Substitutions in a minibinder against a Roseobacteraceae Hpt domain

A phenylalanine, next to a histidine and one helical turn from a pair of glycines, marks the site examined on the target, an Hpt domain-containing protein from Roseobacteraceae. Much of the remaining surface mixes acidic and aliphatic side chains. Nothing was measured in the laboratory, and all structures and outcomes came from a model.

Target sequence: MINWDRVTELREEIGPEDFAEVVEIFLEEVEQVTSRLETAPSMASLGADLHFLKGGALNLGFNAFSTLCQAGETSCAEGTPESVDIARILQAYAESKAEFQAQLNA

Starting binder, 74 residues: SEALYRRRAEKLKNMLIKWAKKLEIKPGAAREVIENYERSVELFRNLPDHLVEIFYAAMLEIKEIKKAQEAAAQ

Each design was made from, and compared with, the best one so far, called the reference. Substitutions always refer to the binder.

The first design carried K11N/W19H in helix 1. The starting binder could not be placed reliably on the target, so Lys11 and Trp19 had no assignable partners. Predicted affinity was lower. The placement remained uncertain, leaving no contacts to explain the loss.

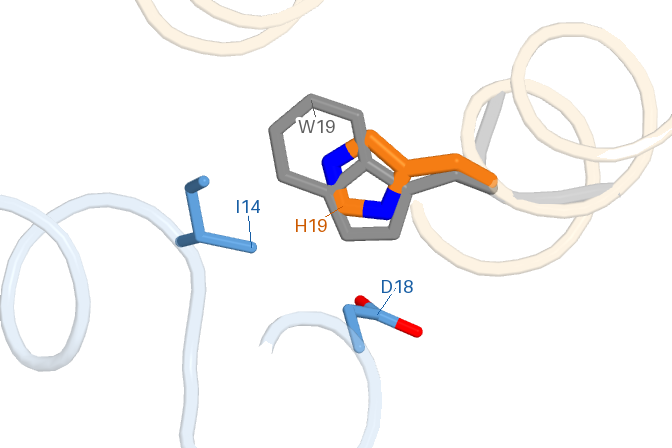
W19H near target Ile14 and Asp18 (blue), with the old side chain (gray) overlaid on the pose of the new one (orange). In every panel, a dashed line is a polar contact in that particular model; the text follows the consensus of the predictions, so the two can differ.

H50S/M59Y changed a loop histidine and a helix 3 methionine, likewise without defined partners. This design was far superior by the score and became the reference. The binder now had a defined pose, with Ser50 against target Phe52, while Tyr59 lay on target Leu10 and Glu13 and hydrogen-bonded to the latter. Tyrosine plausibly suits such a mixed nonpolar and acidic patch, although the two substitutions were not separated.

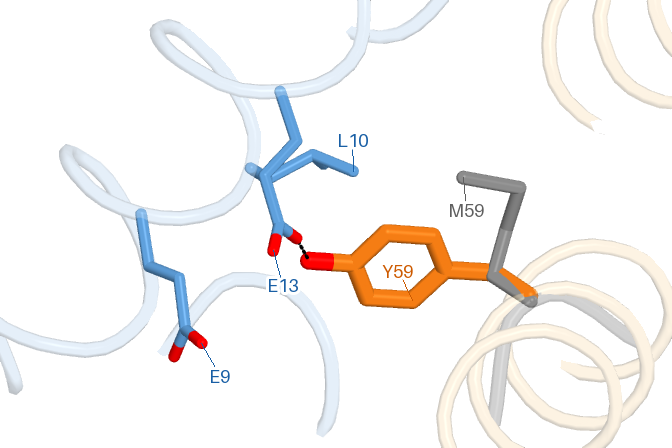
M59Y near target Glu9, Leu10 and Glu13, with the old binder overlaid on the new pose.

R8V/Y59F removed that tyrosine's hydroxyl along with Arg8, which had rested on target Ile25 and formed a salt bridge with target Glu28. Predicted affinity was much lower. The binder shifted, bringing Val8 to target Phe26 and Glu29 and Phe59 to target Glu13 and Ile14, and Trp19 lost its hydrogen bond to the target backbone. Losing polar anchors at both ends of the interface may have let it slide.

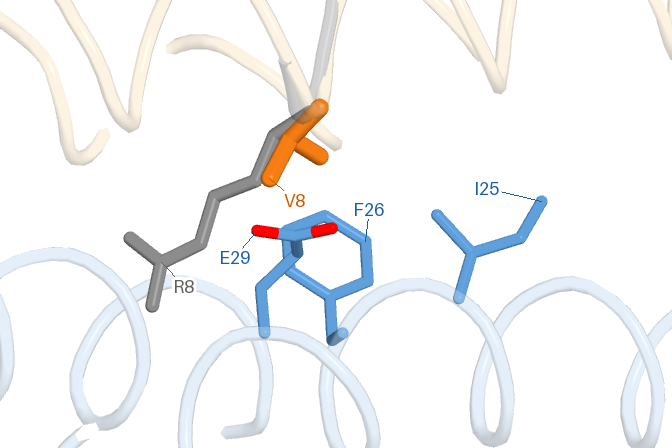
R8V near target Ile25, Phe26 and Glu29, with the old binder overlaid on the new pose.

E53R/Y59R replaced Glu53, which lay over target Gly55, and Tyr59, the partner of target Leu10 and Glu13. By the model, binding was far less likely. Arg59 formed a salt bridge with target Glu13, but Arg53 only grazed target His51 and Asn59, and binder Trp19, Val52 and Lys63 each lost packing. Complementary charge apparently could not offset a poorer fit.

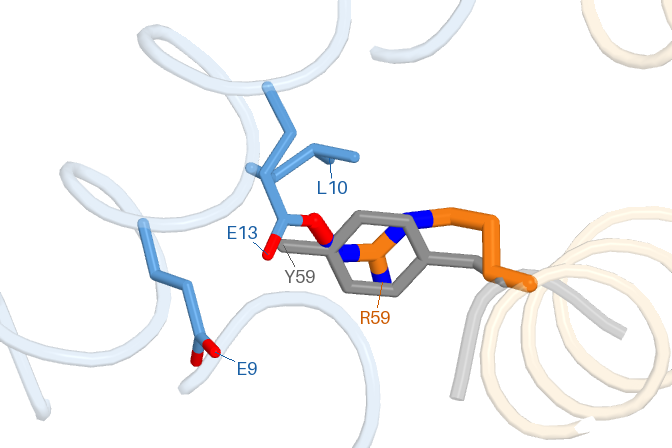
Y59R beside target Glu9, Leu10 and Glu13.

D49T altered a loop aspartate in light contact with target His51 and Phe52. Predicted affinity was higher, and the substitution was kept. Thr49 only brushed target Phe52, but neighboring Pro48 now met target Ala48. The loop may have settled better, or benefited from shedding a negative charge near an acidic target.

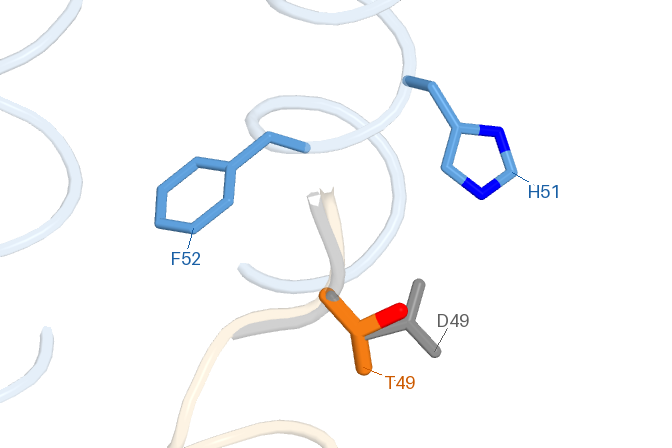
D49T beside target His51 and Phe52.

K18R exchanged the helix 1 lysine that formed a salt bridge with target Asp18. The score was essentially unchanged, and the reference stood. Arg18 made the same bridge and Lys11 gained contact with target Glu21, suggesting that either cation could serve at position 18.

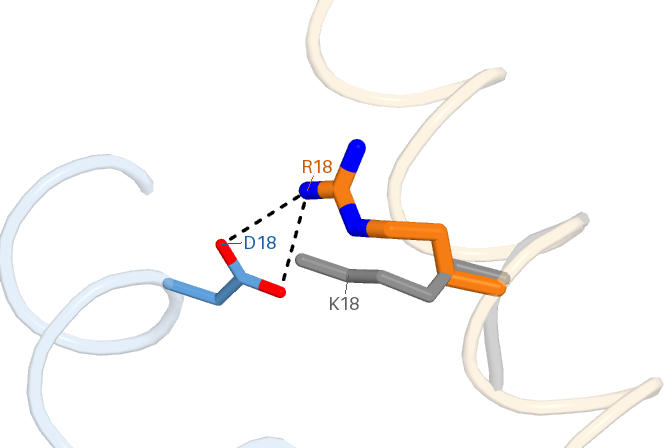
K18R opposite target Asp18.

L12P replaced a helix 1 leucine resting on target Ile25. The design was far inferior by the score. Pro12 still reached that isoleucine, but Arg8 left target Ile25 and Glu28 for Glu29. Proline lacks the amide hydrogen that a helix needs and probably distorted this segment.

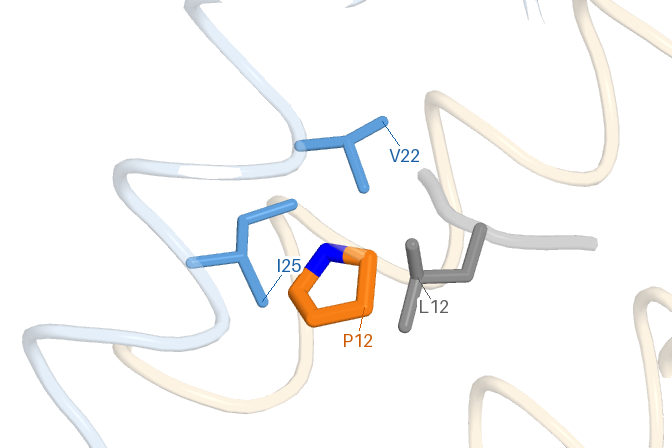
L12P beside target Val22 and Ile25.

S50D changed the loop serine lying against target Phe52. Predicted affinity fell sharply. Asp50 touched target Phe52 and Gly56 but sat close to target Glu29, which lost its hydrogen bond to the backbone of binder Val52. Pro48 also lost its packing. Repulsion between the carboxylates was the likely cause.

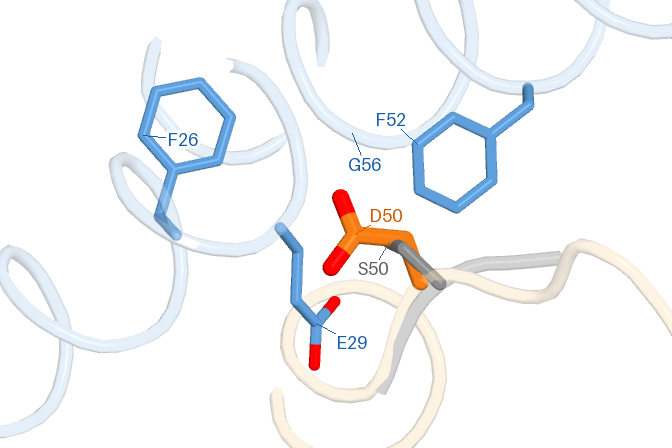
S50D among target Phe26, Glu29, Phe52 and Gly56.

In L12S/K18R, the original residues contacted target Ile25 and Asp18, respectively. The model rated this design less likely to bind. Arg18 preserved the salt bridge, whereas Ser12 scarcely reached the isoleucine. Since K18R alone had been neutral, reduced hydrophobic packing at position 12 probably accounted for the decline.

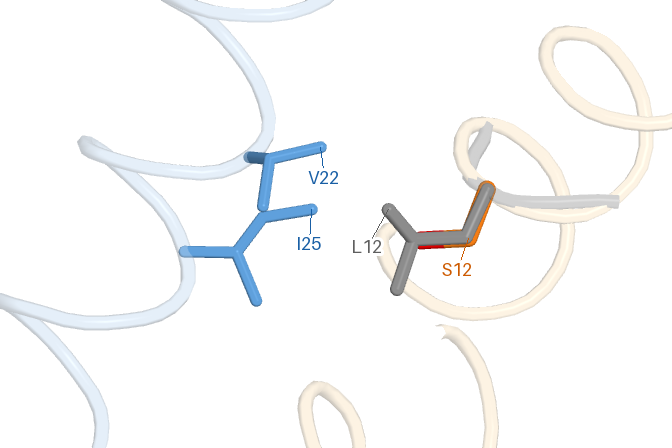
L12S beside target Val22 and Ile25.

M15I/T49F replaced Met15, which spanned target Asp18, Glu21 and Val22, and Thr49, at the edge of target Phe52. Predicted affinity stayed about level, and the pair was not adopted. Ile15 traded target Val22 for Ile14, while binder Leu12 picked up the valine. Phe49 only skimmed target His51 and Phe52, so its ring appeared to add little packing.

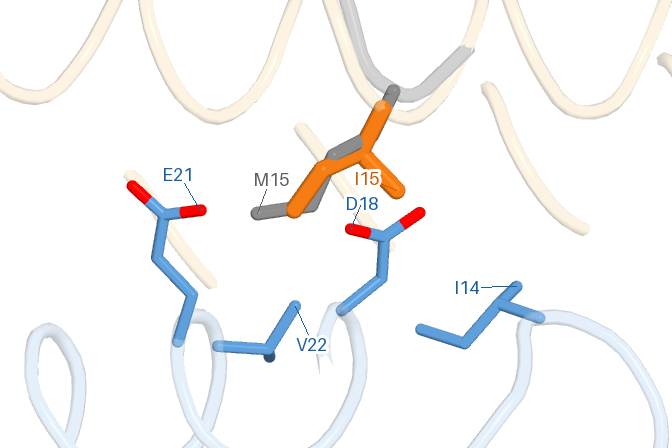
M15I among target Ile14, Asp18, Glu21 and Val22.

F55N/Y56F changed two helix 3 aromatics. Phe55 had touched target Val22, and Tyr56 had lain against target Arg6 and Asn59, hydrogen-bonding to the arginine. The design was comparable by the score and was not retained. Asn55 made no stable contact, but Phe56 reached target Leu10, Val22, Asn59 and Leu60, and Trp19 moved from target Glu13 to Asp18 and Val22. New nonpolar packing may have balanced the losses.

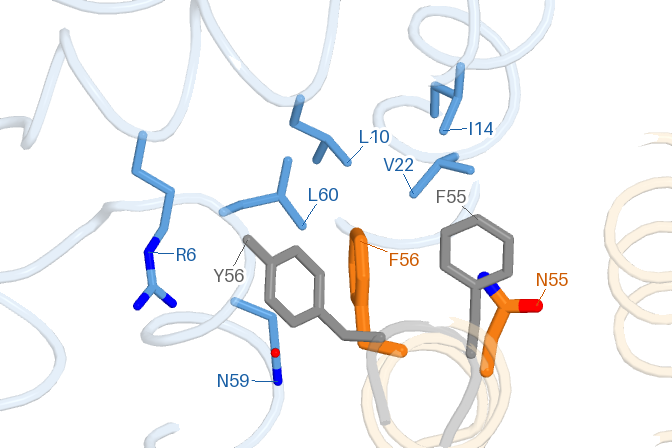
F55N/Y56F among target Arg6, Leu10, Val22, Asn59 and Leu60.

M15Y put an aromatic ring where methionine met target Asp18, Glu21 and Val22. Binding became far less likely, by the model. Tyr15 kept the two acidic partners but lost the valine. Although other helix 1 residues gained contacts, the rigid ring was perhaps too bulky for this position.

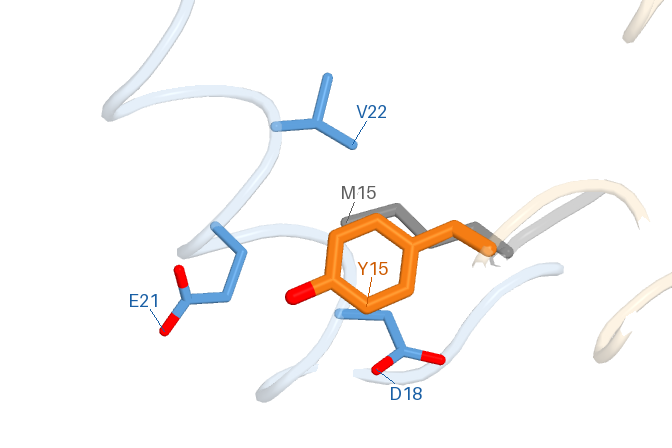
M15Y beside target Asp18, Glu21 and Val22.

M15I/K18R changed the same methionine together with the lysine paired with target Asp18. Predicted affinity was higher, and this design became the reference. Ile15 contacted target Ile14, Asp18 and Glu21, Arg18 held the salt bridge, and Lys11 and Leu12 gained target Glu21 and Val22, respectively. Neither substitution had given a gain in its earlier setting, so they may have seated helix 1 jointly, or T49F may have masked a benefit of Ile15.

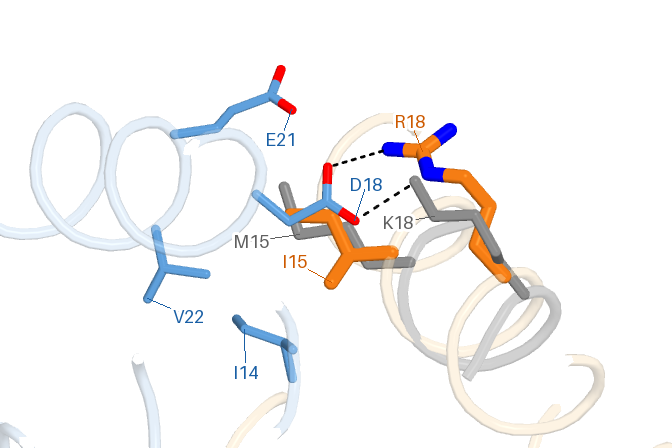
M15I/K18R among target Ile14, Asp18, Glu21 and Val22.

P48W/T49L enlarged two loop residues: Pro48, which sat on target Ala48 and His51, and Thr49, which brushed target Phe52. The result was inferior by the score. Both new side chains made only glancing contact with target His51 and Phe52. The loss of proline's close fit or rigidity could explain this, though neither change was tested alone.

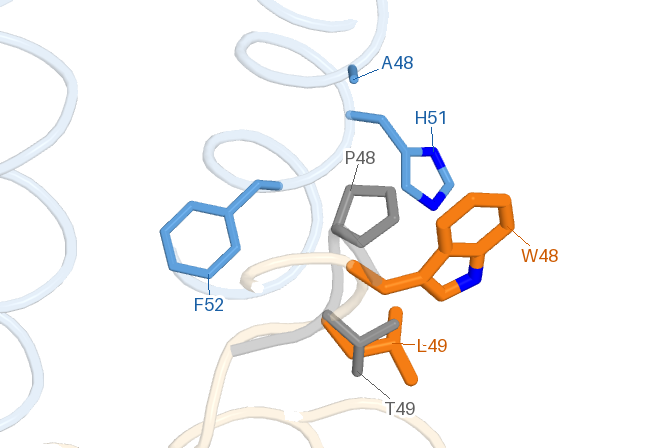
P48W/T49L beside target Ala48, His51 and Phe52.

E53L/Y56E replaced the glutamate over target Gly55 and the tyrosine against target Arg6 and Asn59. Predicted affinity was far lower. Leu53 touched target Gly55 and Asn59, but Glu56 hardly reached the asparagine and did not pair with the arginine. Binder Val52 also lost its backbone hydrogen bond. Exchanging a ring for a carboxylate on an acidic surface plausibly contributed.

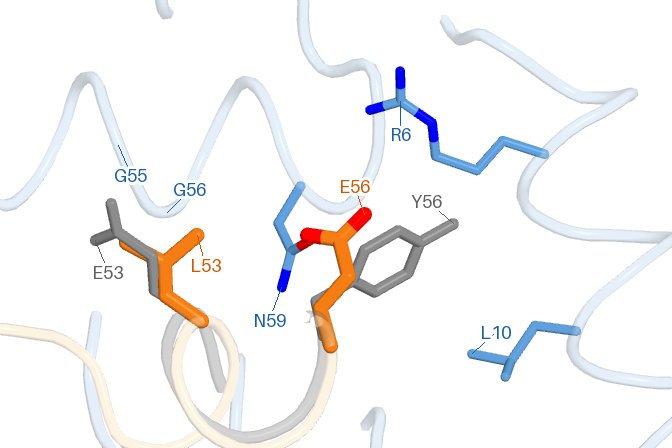
E53L/Y56E among target Arg6, Leu10, Gly55, Gly56 and Asn59.

I15T altered the isoleucine lying on target Ile14, Asp18 and Glu21. The model found binding about equally likely, and isoleucine stayed. Thr15 kept the first two contacts, suggesting that a compact, beta-branched shape mattered more than a wholly nonpolar surface.

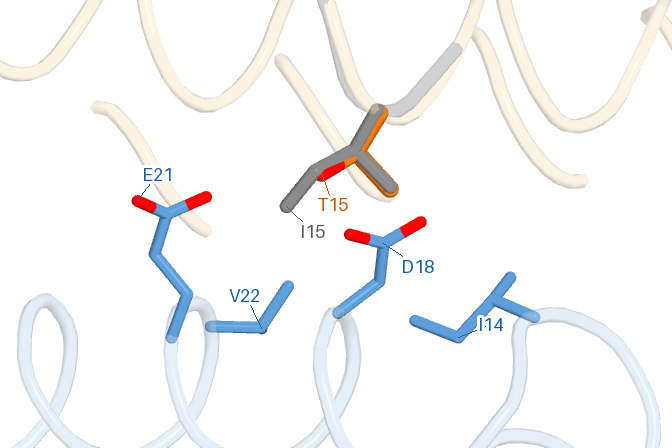
I15T among target Ile14, Asp18, Glu21 and Val22.

L51K changed a leucine at the start of helix 3 that leaned on target Glu29 and hydrogen-bonded to it through the backbone. Predicted affinity was lower. Lys51 kept both interactions and added a salt bridge, while Arg8 lost packing against target Glu28. These contacts did not clearly explain the result, though an exposed ion pair often contributes little.

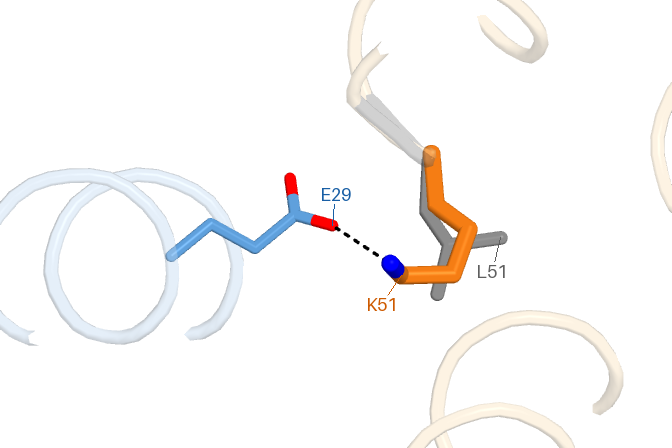
L51K beside target Glu29.

E53W placed a large ring where glutamate covered target Gly55. By the score, the design was inferior. Trp53 touched the same glycine and gained no partner, so its bulk was presumably accommodated poorly.

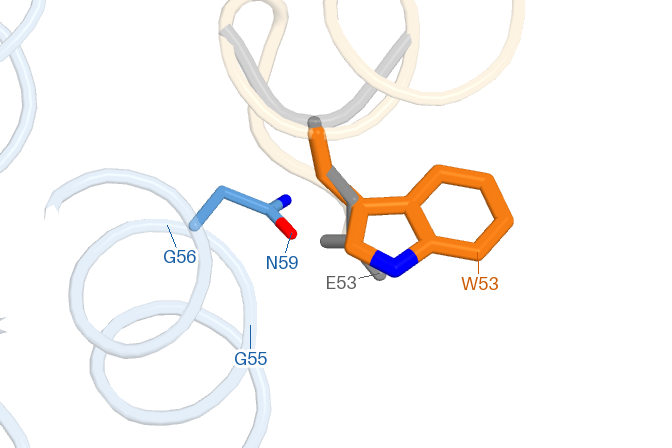
E53W beside target Gly55, Gly56 and Asn59.

Y56L replaced the tyrosine contacting target Arg6 and Asn59. This binder was less likely to bind, by the model. Leu56 met target Leu10 and Asn59 but lost both packing and hydrogen bonding to the arginine. Because phenylalanine had been tolerated alongside F55N, the ring may have mattered more than the hydroxyl.

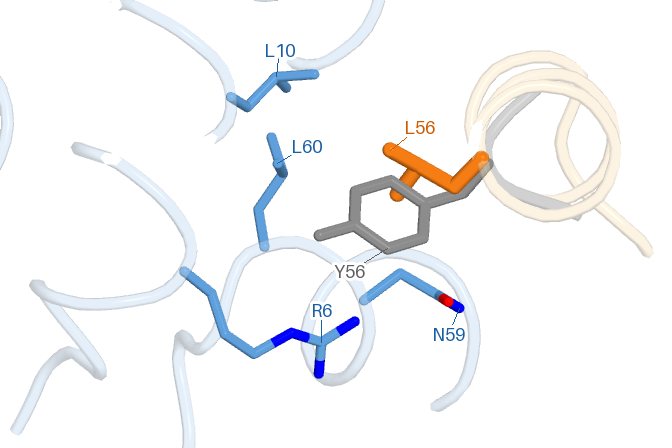
Y56L among target Arg6, Leu10, Asn59 and Leu60.

The best design overall carried M15I/K18R/D49T/H50S/M59Y. It was far superior to the start by the score, and its interface was predicted with confidence.

Final sequence: SEALYRRRAEKLKNILIRWAKKLEIKPGAAREVIENYERSVELFRNLPTSLVEIFYAAYLEIKEIKKAQEAAAQ

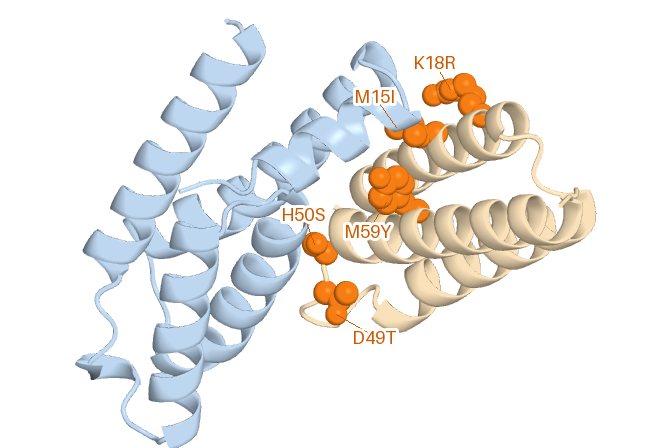
The final complex, with the target pale blue, the binder pale orange and side chains that differ from the start as orange spheres.

For this target, the predictions favored two helices that covered its aliphatic residues and met the surrounding acids with well-placed polar groups. On binder helix 1, this meant arginine at position 8 facing target Glu28, leucine at 12 on target Val22 and Ile25, a compact branched residue at 15, and a cation at 18 for target Asp18, with Trp19 bonded to the backbone of target Glu13. On helix 3, the favored arrangement had the backbones of Leu51 and Val52 bonded to target Glu29, Glu53 over target Gly55, an aromatic ring at 56, tyrosine at 59 for target Leu10 and Glu13, and Lys63 paired with target Glu9 and Glu13. The loop near target Phe52 fared best with small, uncharged residues: Pro48, Thr49 and Ser50.

The predictions disfavored proline or serine at position 12, an acid at 50, and designs with large rings at 15, 48 or 53. Despite the target's acidity, designs that gained a salt bridge through a new cation at 51 or 59 also had lower predicted affinity.